The target is spore-associated protein A from Streptomyces.

Target sequence: MLKKSLAVAAATGMLALGSTTALAASKSTQLSNGVLTISADDGCTVSGNCGLYYSATTYKKTGGSTVSVQLAMTTGNALYTDSLKSISAGQTLSKSWGGLRKSDTADCTIAGYMKASTGNYYTPNLNVC

Starting minibinder: SSEMLEAMAEELKQFIYTVKRMIAVLKRMYARILASSGGGSAKDQKKLREIQEDIRDLQQQLKDLQEALAEVEEEMAELAQ

The predicted pose of the binder on its target:
Amino acid sequence: MLKKSLAVAAATGMLALGSTTALAASKSTQLSNGVLTISADDGCTVSGNCGLYYSATTYKKTGGSTVSVQLAMTTGNALYTDSLKSISAGQTLSKSWGGLRKSDTADCTIAGYMKASTGNYYTPNLNVC
Amino acid sequence: SSEMLEAMAEELKQFIYTVKRMIAVLKRMYARILASSGGGSAKDQKKLREIQEDIRDLQQQLKDLQEALAEVEEEMAELAQ
Repeated sequence: MLKKSLAVAAATGMLALGSTTALAASKSTQLSNGVLTISADDGCTVSGNCGLYYSATTYKKTGGSTVSVQLAMTTGNALYTDSLKSISAGQTLSKSWGGLRKSDTADCTIAGYMKASTGNYYTPNLNVC
Repeated sequence: SSEMLEAMAEELKQFIYTVKRMIAVLKRMYARILASSGGGSAKDQKKLREIQEDIRDLQQQLKDLQEALAEVEEEMAELAQ
């Protein structure tokens, strides 16, 4: 039995085999009380600048008590953070990070991150190139 | 099943990679604050403490992920016998 692995996967969302919508360019982590998502659009389609990507970190809270969170995104070289915000079950928070250069990522990937009073949470890496 | 275990291991490896990168970024931020101002302001000291707390939490999460991966890999090895 893989009790420890299942507990860690549930806490980090490993058992949520949610679709990675390559066309929507997103990666998600299913948490016990919500879903944390990192998404990106190619700069070619958004602004005509193919060297950029336009990303957002989104948290949809599906359960649990009201908490305070800071949404964030890492490029592997830097961490971009939002202000502290309150969120209750049924609400969705999203923060757009604007156009950033693909060349400023450590390996062409980004990850979503959320600092909450209950802990730190993160998404799988999303390729932005 | 073997396919489920392989998928779990791959996802755990991806999370381990993400957490290691986050820790590295936070450590660089810590070093930059310390180098630029020596931590001389109360605002800087608060930020440094918050970064340290975040690093410690992520290091614990990394340990838990590594232990979970080891358990999955052990189970995969048992099925291969």

All structures and outcomes here come from computational prediction, not from measurement.

The first mutant, E11F, replaces a glutamate on the binder's first helix with an aromatic ring. The starting design is the baseline and has no reliable docked position, so Glu11's partners are unknown. If E11F is introduced, binding is predicted to weaken. The mutant also lacks a dependable placement, leaving no contacts to explain the loss.

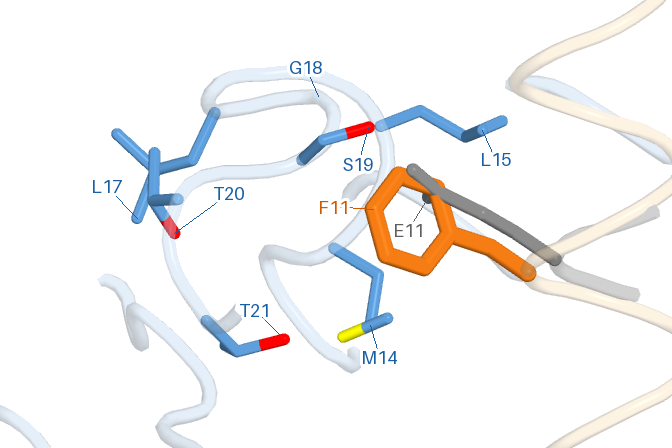
E11F near target Met14, Leu15 and Leu17, with the old side chain gray, the new one orange and target residues blue. The close-ups each come from a single predicted structure, whose polar contacts are dashed; the description keeps to bonds found in a majority of the models.

L5V+L65A shortens a leucine on each of the binder's two helices, neither with assignable contacts. Relative to the baseline, the pair seems to disfavor complex formation in the model. Docking remains uncertain, and the two effects cannot be separated.

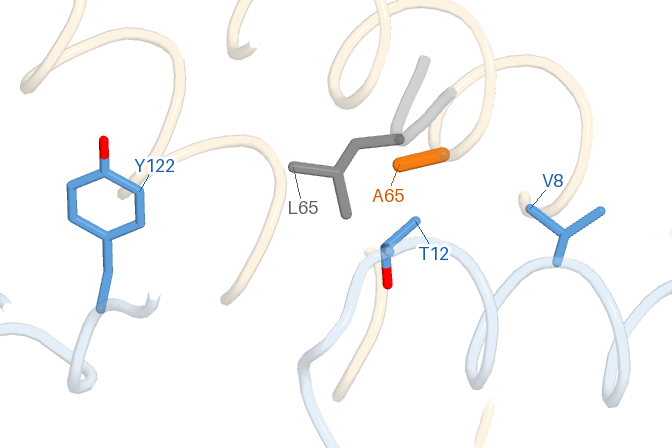
L65A with target Val8, Thr12 and Tyr122.

K43E+L65Y reverses a charge and adds an aromatic ring on the second helix, again where the original contacts are unknown. Once these substitutions are made, the binder is predicted to grip more loosely. No clear binding mode emerges, and either change could be responsible.

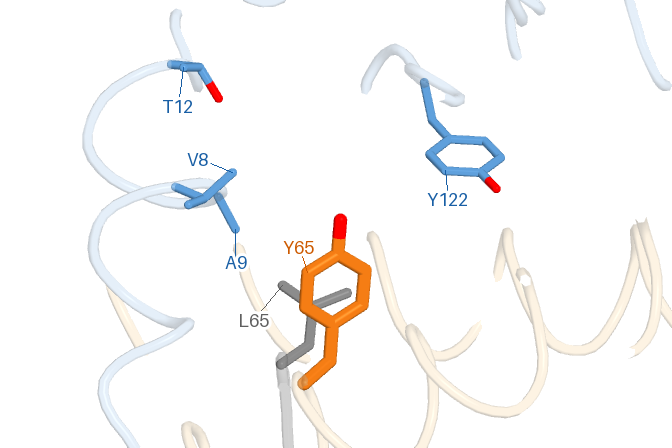
L65Y with target Val8, Ala9, Thr12 and Tyr122.

L65F changes only that same leucine, this time to phenylalanine. It is expected to raise affinity greatly. The binder now docks in a defined way, with its Phe65 against target Tyr122, probably because the ring offers a broader nonpolar face than leucine. The preceding mutant also had a ring here, so its hydroxyl or the accompanying K43E may account for the difference. L65F becomes the baseline.

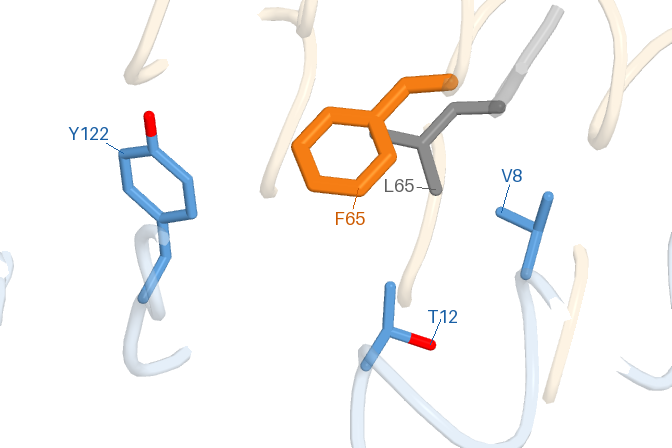
L65F with target Val8, Thr12 and Tyr122.

E11K+Q61L alters binder Glu11, which grazes target Thr12, Met14 and Thr29, and second-helix Gln61, which rests against and hydrogen-bonds to target Asn120 (through its backbone) and Tyr122. Put simply, the pair makes the modelled binder stick far less tightly. The defined docking disappears. Leucine cannot keep Gln61's hydrogen bonds, a plausible cause, though the charge reversal may contribute.

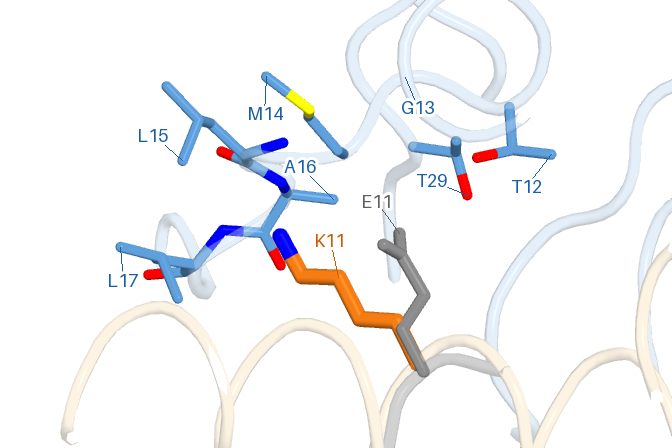
E11K, laid onto the baseline's pose, near target Thr12, Met14 and Thr29.

T18S+E75I changes first-helix Thr18, which lies against target Ala111 and Tyr122 and hydrogen-bonds to Asn125, and second-helix Glu75, which only brushes target Leu2. It would seem that the pair leaves predicted affinity much lower. The binder can no longer be placed reliably. Losing threonine's methyl group from a well-packed site is the likelier cause, but neither substitution is tested alone.

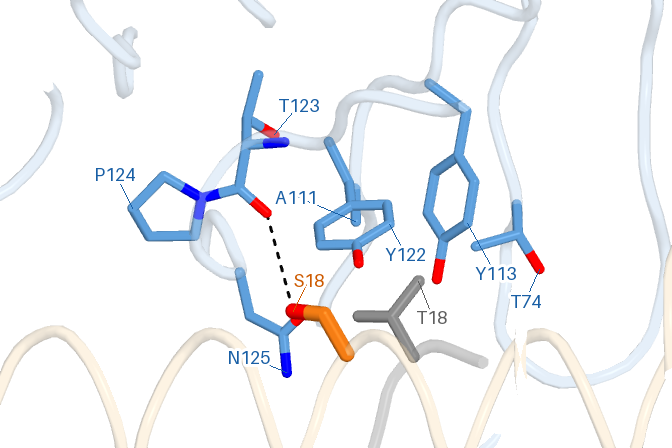
T18S with target Ala111, Tyr122 and Asn125.

M22G removes a first-helix side chain nestled among target Thr74, Leu79, Tyr113 and Tyr122. If it is introduced, computed binding weakens sharply. No trustworthy docking remains, presumably because glycine leaves this largely hydrophobic patch uncovered and also destabilizes the helix.

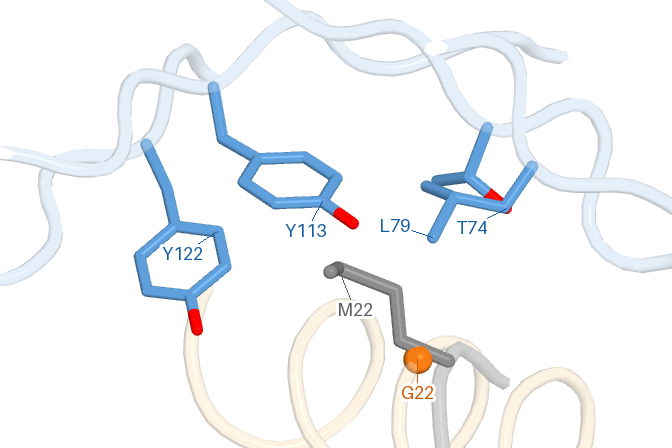
M22G with target Thr74, Leu79, Tyr113 and Tyr122.

Q61F puts a ring in place of the binder glutamine bonded to target Asn120 and Tyr122. Relative to the baseline, it seems to strongly disfavor the modelled complex. The binder's position becomes uncertain. As with leucine earlier, a nonpolar side chain here probably deprives the target of a hydrogen-bonding partner.

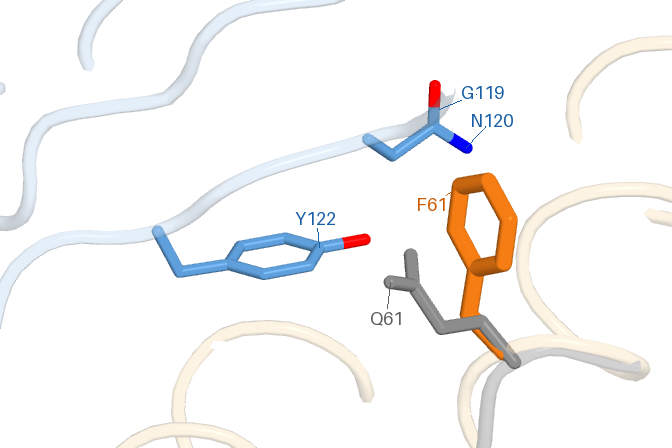
Q61F, laid onto the baseline's pose, near target Gly119, Asn120 and Tyr122.

Q61D swaps the same glutamine for a shorter, negatively charged residue. Once it is made, the binder is predicted to grip much more tightly. Asp61 hydrogen-bonds to target Asn120 and Tyr122, while binder Val25 and Leu26 gain contact with target Leu79, and binder Ala68 with target Leu6. A compact carboxylate may satisfy the polar partners while letting the helices seat better. The baseline is now L65F+Q61D.

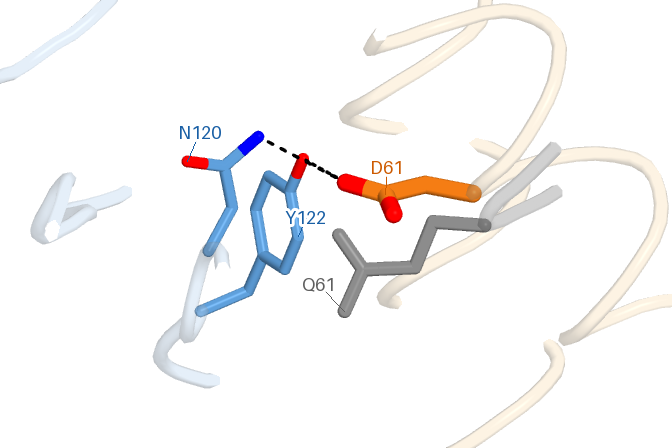
Q61D with target Asn120 and Tyr122.

T18L replaces binder Thr18, which in this baseline touches target Ala111 and hydrogen-bonds to Asn125. It is expected to lower affinity substantially. Leu18 contacts target Ala111 and Tyr122 but cannot make that bond. Binder Gln14 also loses its bond to target Asn125, and binder Tyr17 and Val25 lose packing against target Asp107 and Gly76, respectively. The extra bulk may displace the first helix.

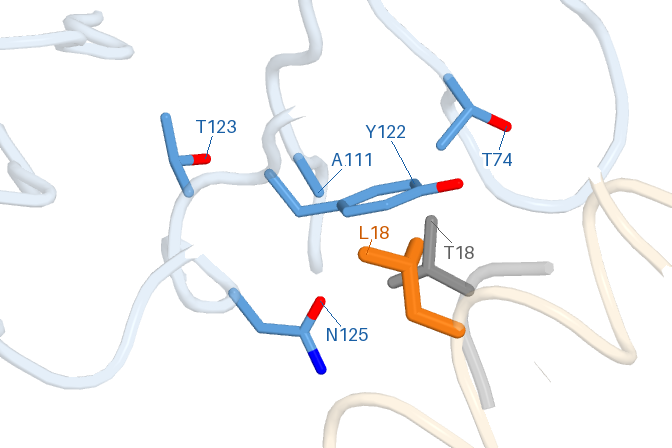
T18L with target Ala111, Tyr122 and Asn125.

I33K places a charge at a first-helix position with no consistent target contact. Put simply, the binder is predicted to stick about as before. Lys33 finds no steady partner either, which likely explains the tolerance. Binder Leu58 gains contact with target Tyr113 while binder Ala68 leaves target Leu6, and the substitution is not kept.

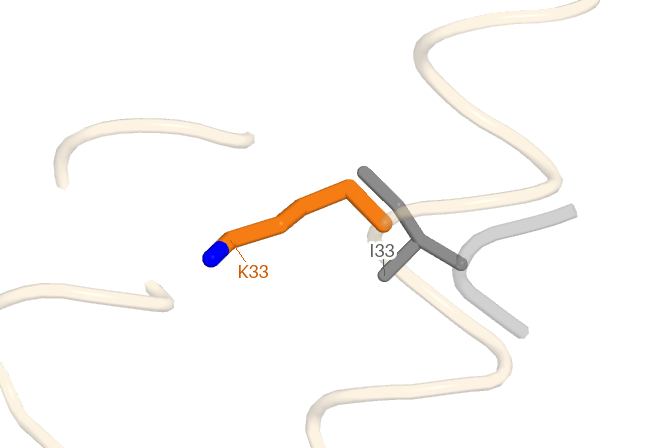
I33K, with no target residue close enough to draw.

Q14R changes first-helix Gln14, which sits against target Pro124 and hydrogen-bonds to the backbone of Asn125. It would seem to leave computed affinity far lower. Arg14 merely skims target Asn125, and binder Phe15 and Thr18 lose contact with target Thr123 and Ala111, respectively. Arginine is probably too long to reproduce the backbone bond.

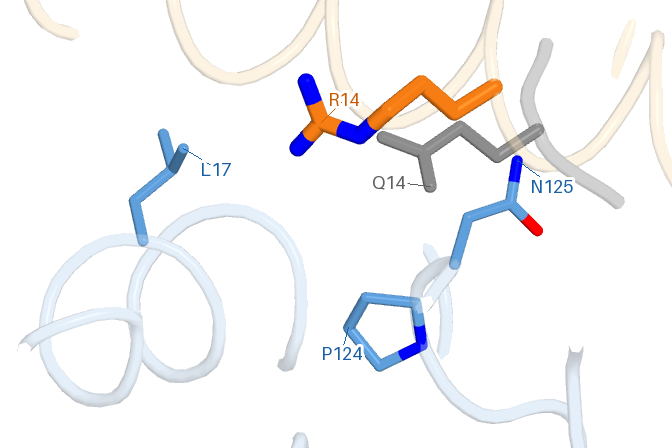
Q14R with target Leu17, Pro124 and Asn125.

E71G removes a second-helix side chain in marginal contact with target Ser5. If it is introduced, predicted binding stays about the same. Gly71 has no lasting target contact, binder Phe15 picks up target Pro124, and binder Ala68 loses target Leu6. This edge of the interface apparently contributes little, and the baseline stands.

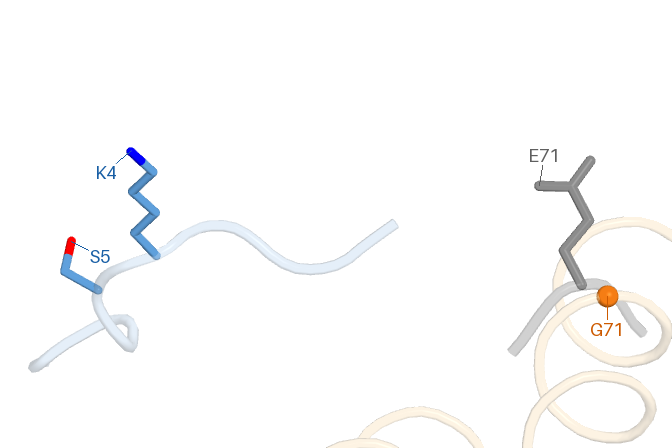
E71G with target Lys4 and Ser5.

E11V+Q14N replaces binder Glu11, now against target Ala10, and shortens binder Gln14 beside target Pro124 and Asn125. Relative to the baseline, the pair seems to disfavor complex formation in the prediction. Asn14 keeps glutamine's contacts and adds a hydrogen bond to target Asn125, whereas Val11 has no stable partner and binder Ala68 leaves target Leu6. The lost packing may outweigh the added bond, but neither substitution is isolated.

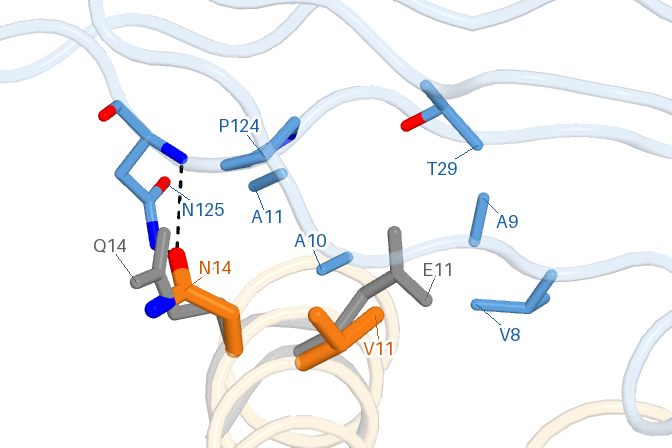
E11V+Q14N with target Ala10, Pro124 and Asn125.

Q14W puts a bulky indole where binder Gln14 meets target Pro124 and the Asn125 backbone. Once it is made, the binder is expected to grip far more loosely. Trp14 leans on Asn125 without the hydrogen bond, and binder Thr18, Val25 and Ala68 lose packing contacts, suggesting that the ring disturbs the fit well beyond its own site.

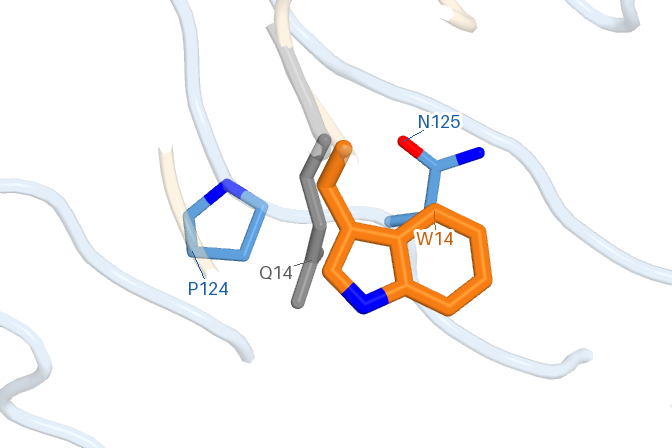
Q14W with target Pro124 and Asn125.

M22I+L58F changes binder Met22, which covers target Thr74, Leu79, Tyr113 and Tyr122, and second-helix Leu58, which touches target Tyr122. The pair is expected to raise affinity. Ile22 retains all of methionine's partners except Tyr122, while Phe58 spans target Tyr113, Lys115, Asn120 and Tyr122. Binder Asp57 gains a hydrogen bond to target Asn120, although binder Val25 and Ala68 lose target Gly76 and Leu6, respectively. The larger ring may complement the shorter isoleucine, but credit belongs to the pair, and both are kept.

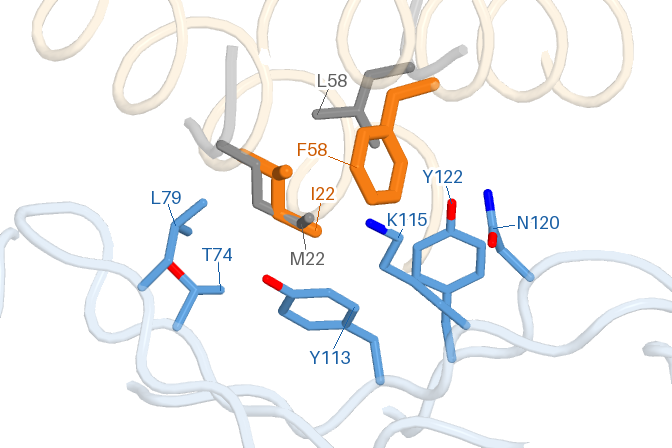
M22I+L58F with target Thr74, Leu79, Tyr113, Lys115, Asn120 and Tyr122.

The best design overall is M22I+L58F+Q61D+L65F. It has a confidently modelled interface and is predicted to bind far better than the start.

Final sequence: SSEMLEAMAEELKQFIYTVKRIIAVLKRMYARILASSGGGSAKDQKKLREIQEDIRDFQQDLKDFQEALAEVEEEMAELAQ

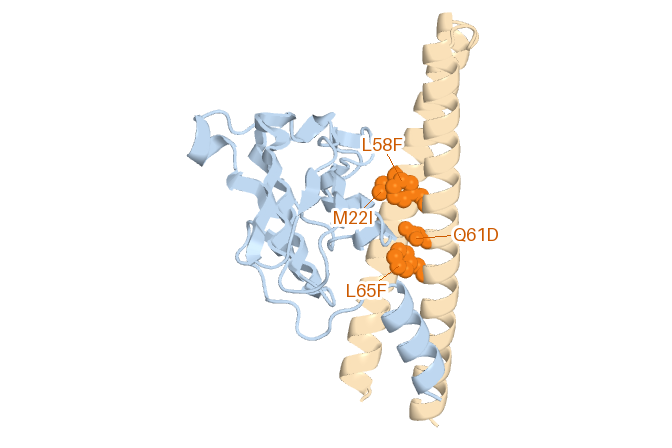
The final complex, with the target pale blue, the binder pale orange and side chains that differ from the start as orange spheres.

The predictions favor a binder that surrounds target Tyr122 and its neighbors with nonpolar side chains while satisfying the nearby polar groups. On the binder's second helix, this means phenylalanine at 65 and a short hydrogen-bond acceptor, aspartate, at 61, facing target Asn120 and Tyr122. Phenylalanine at 58 is favored together with first-helix isoleucine at 22, which covers target Thr74, Leu79 and Tyr113.

Elsewhere on the first helix, the predictions favor modest polar residues, Gln14 and Thr18, bonded to target Asn125. The final model also has salt bridges from binder Arg21 to target Asp107 and from binder Asp54 to target Lys115, though no mutant tests them. Binder positions 33 and 71 tolerate the substitutions tried. The changes to avoid are bulky residues at 14, leucine at 18, glycine at 22 and nonpolar residues at 61. Replacing binder Glu11 also calls for caution, since every mutant that does so ranks lower, although most carry a second substitution.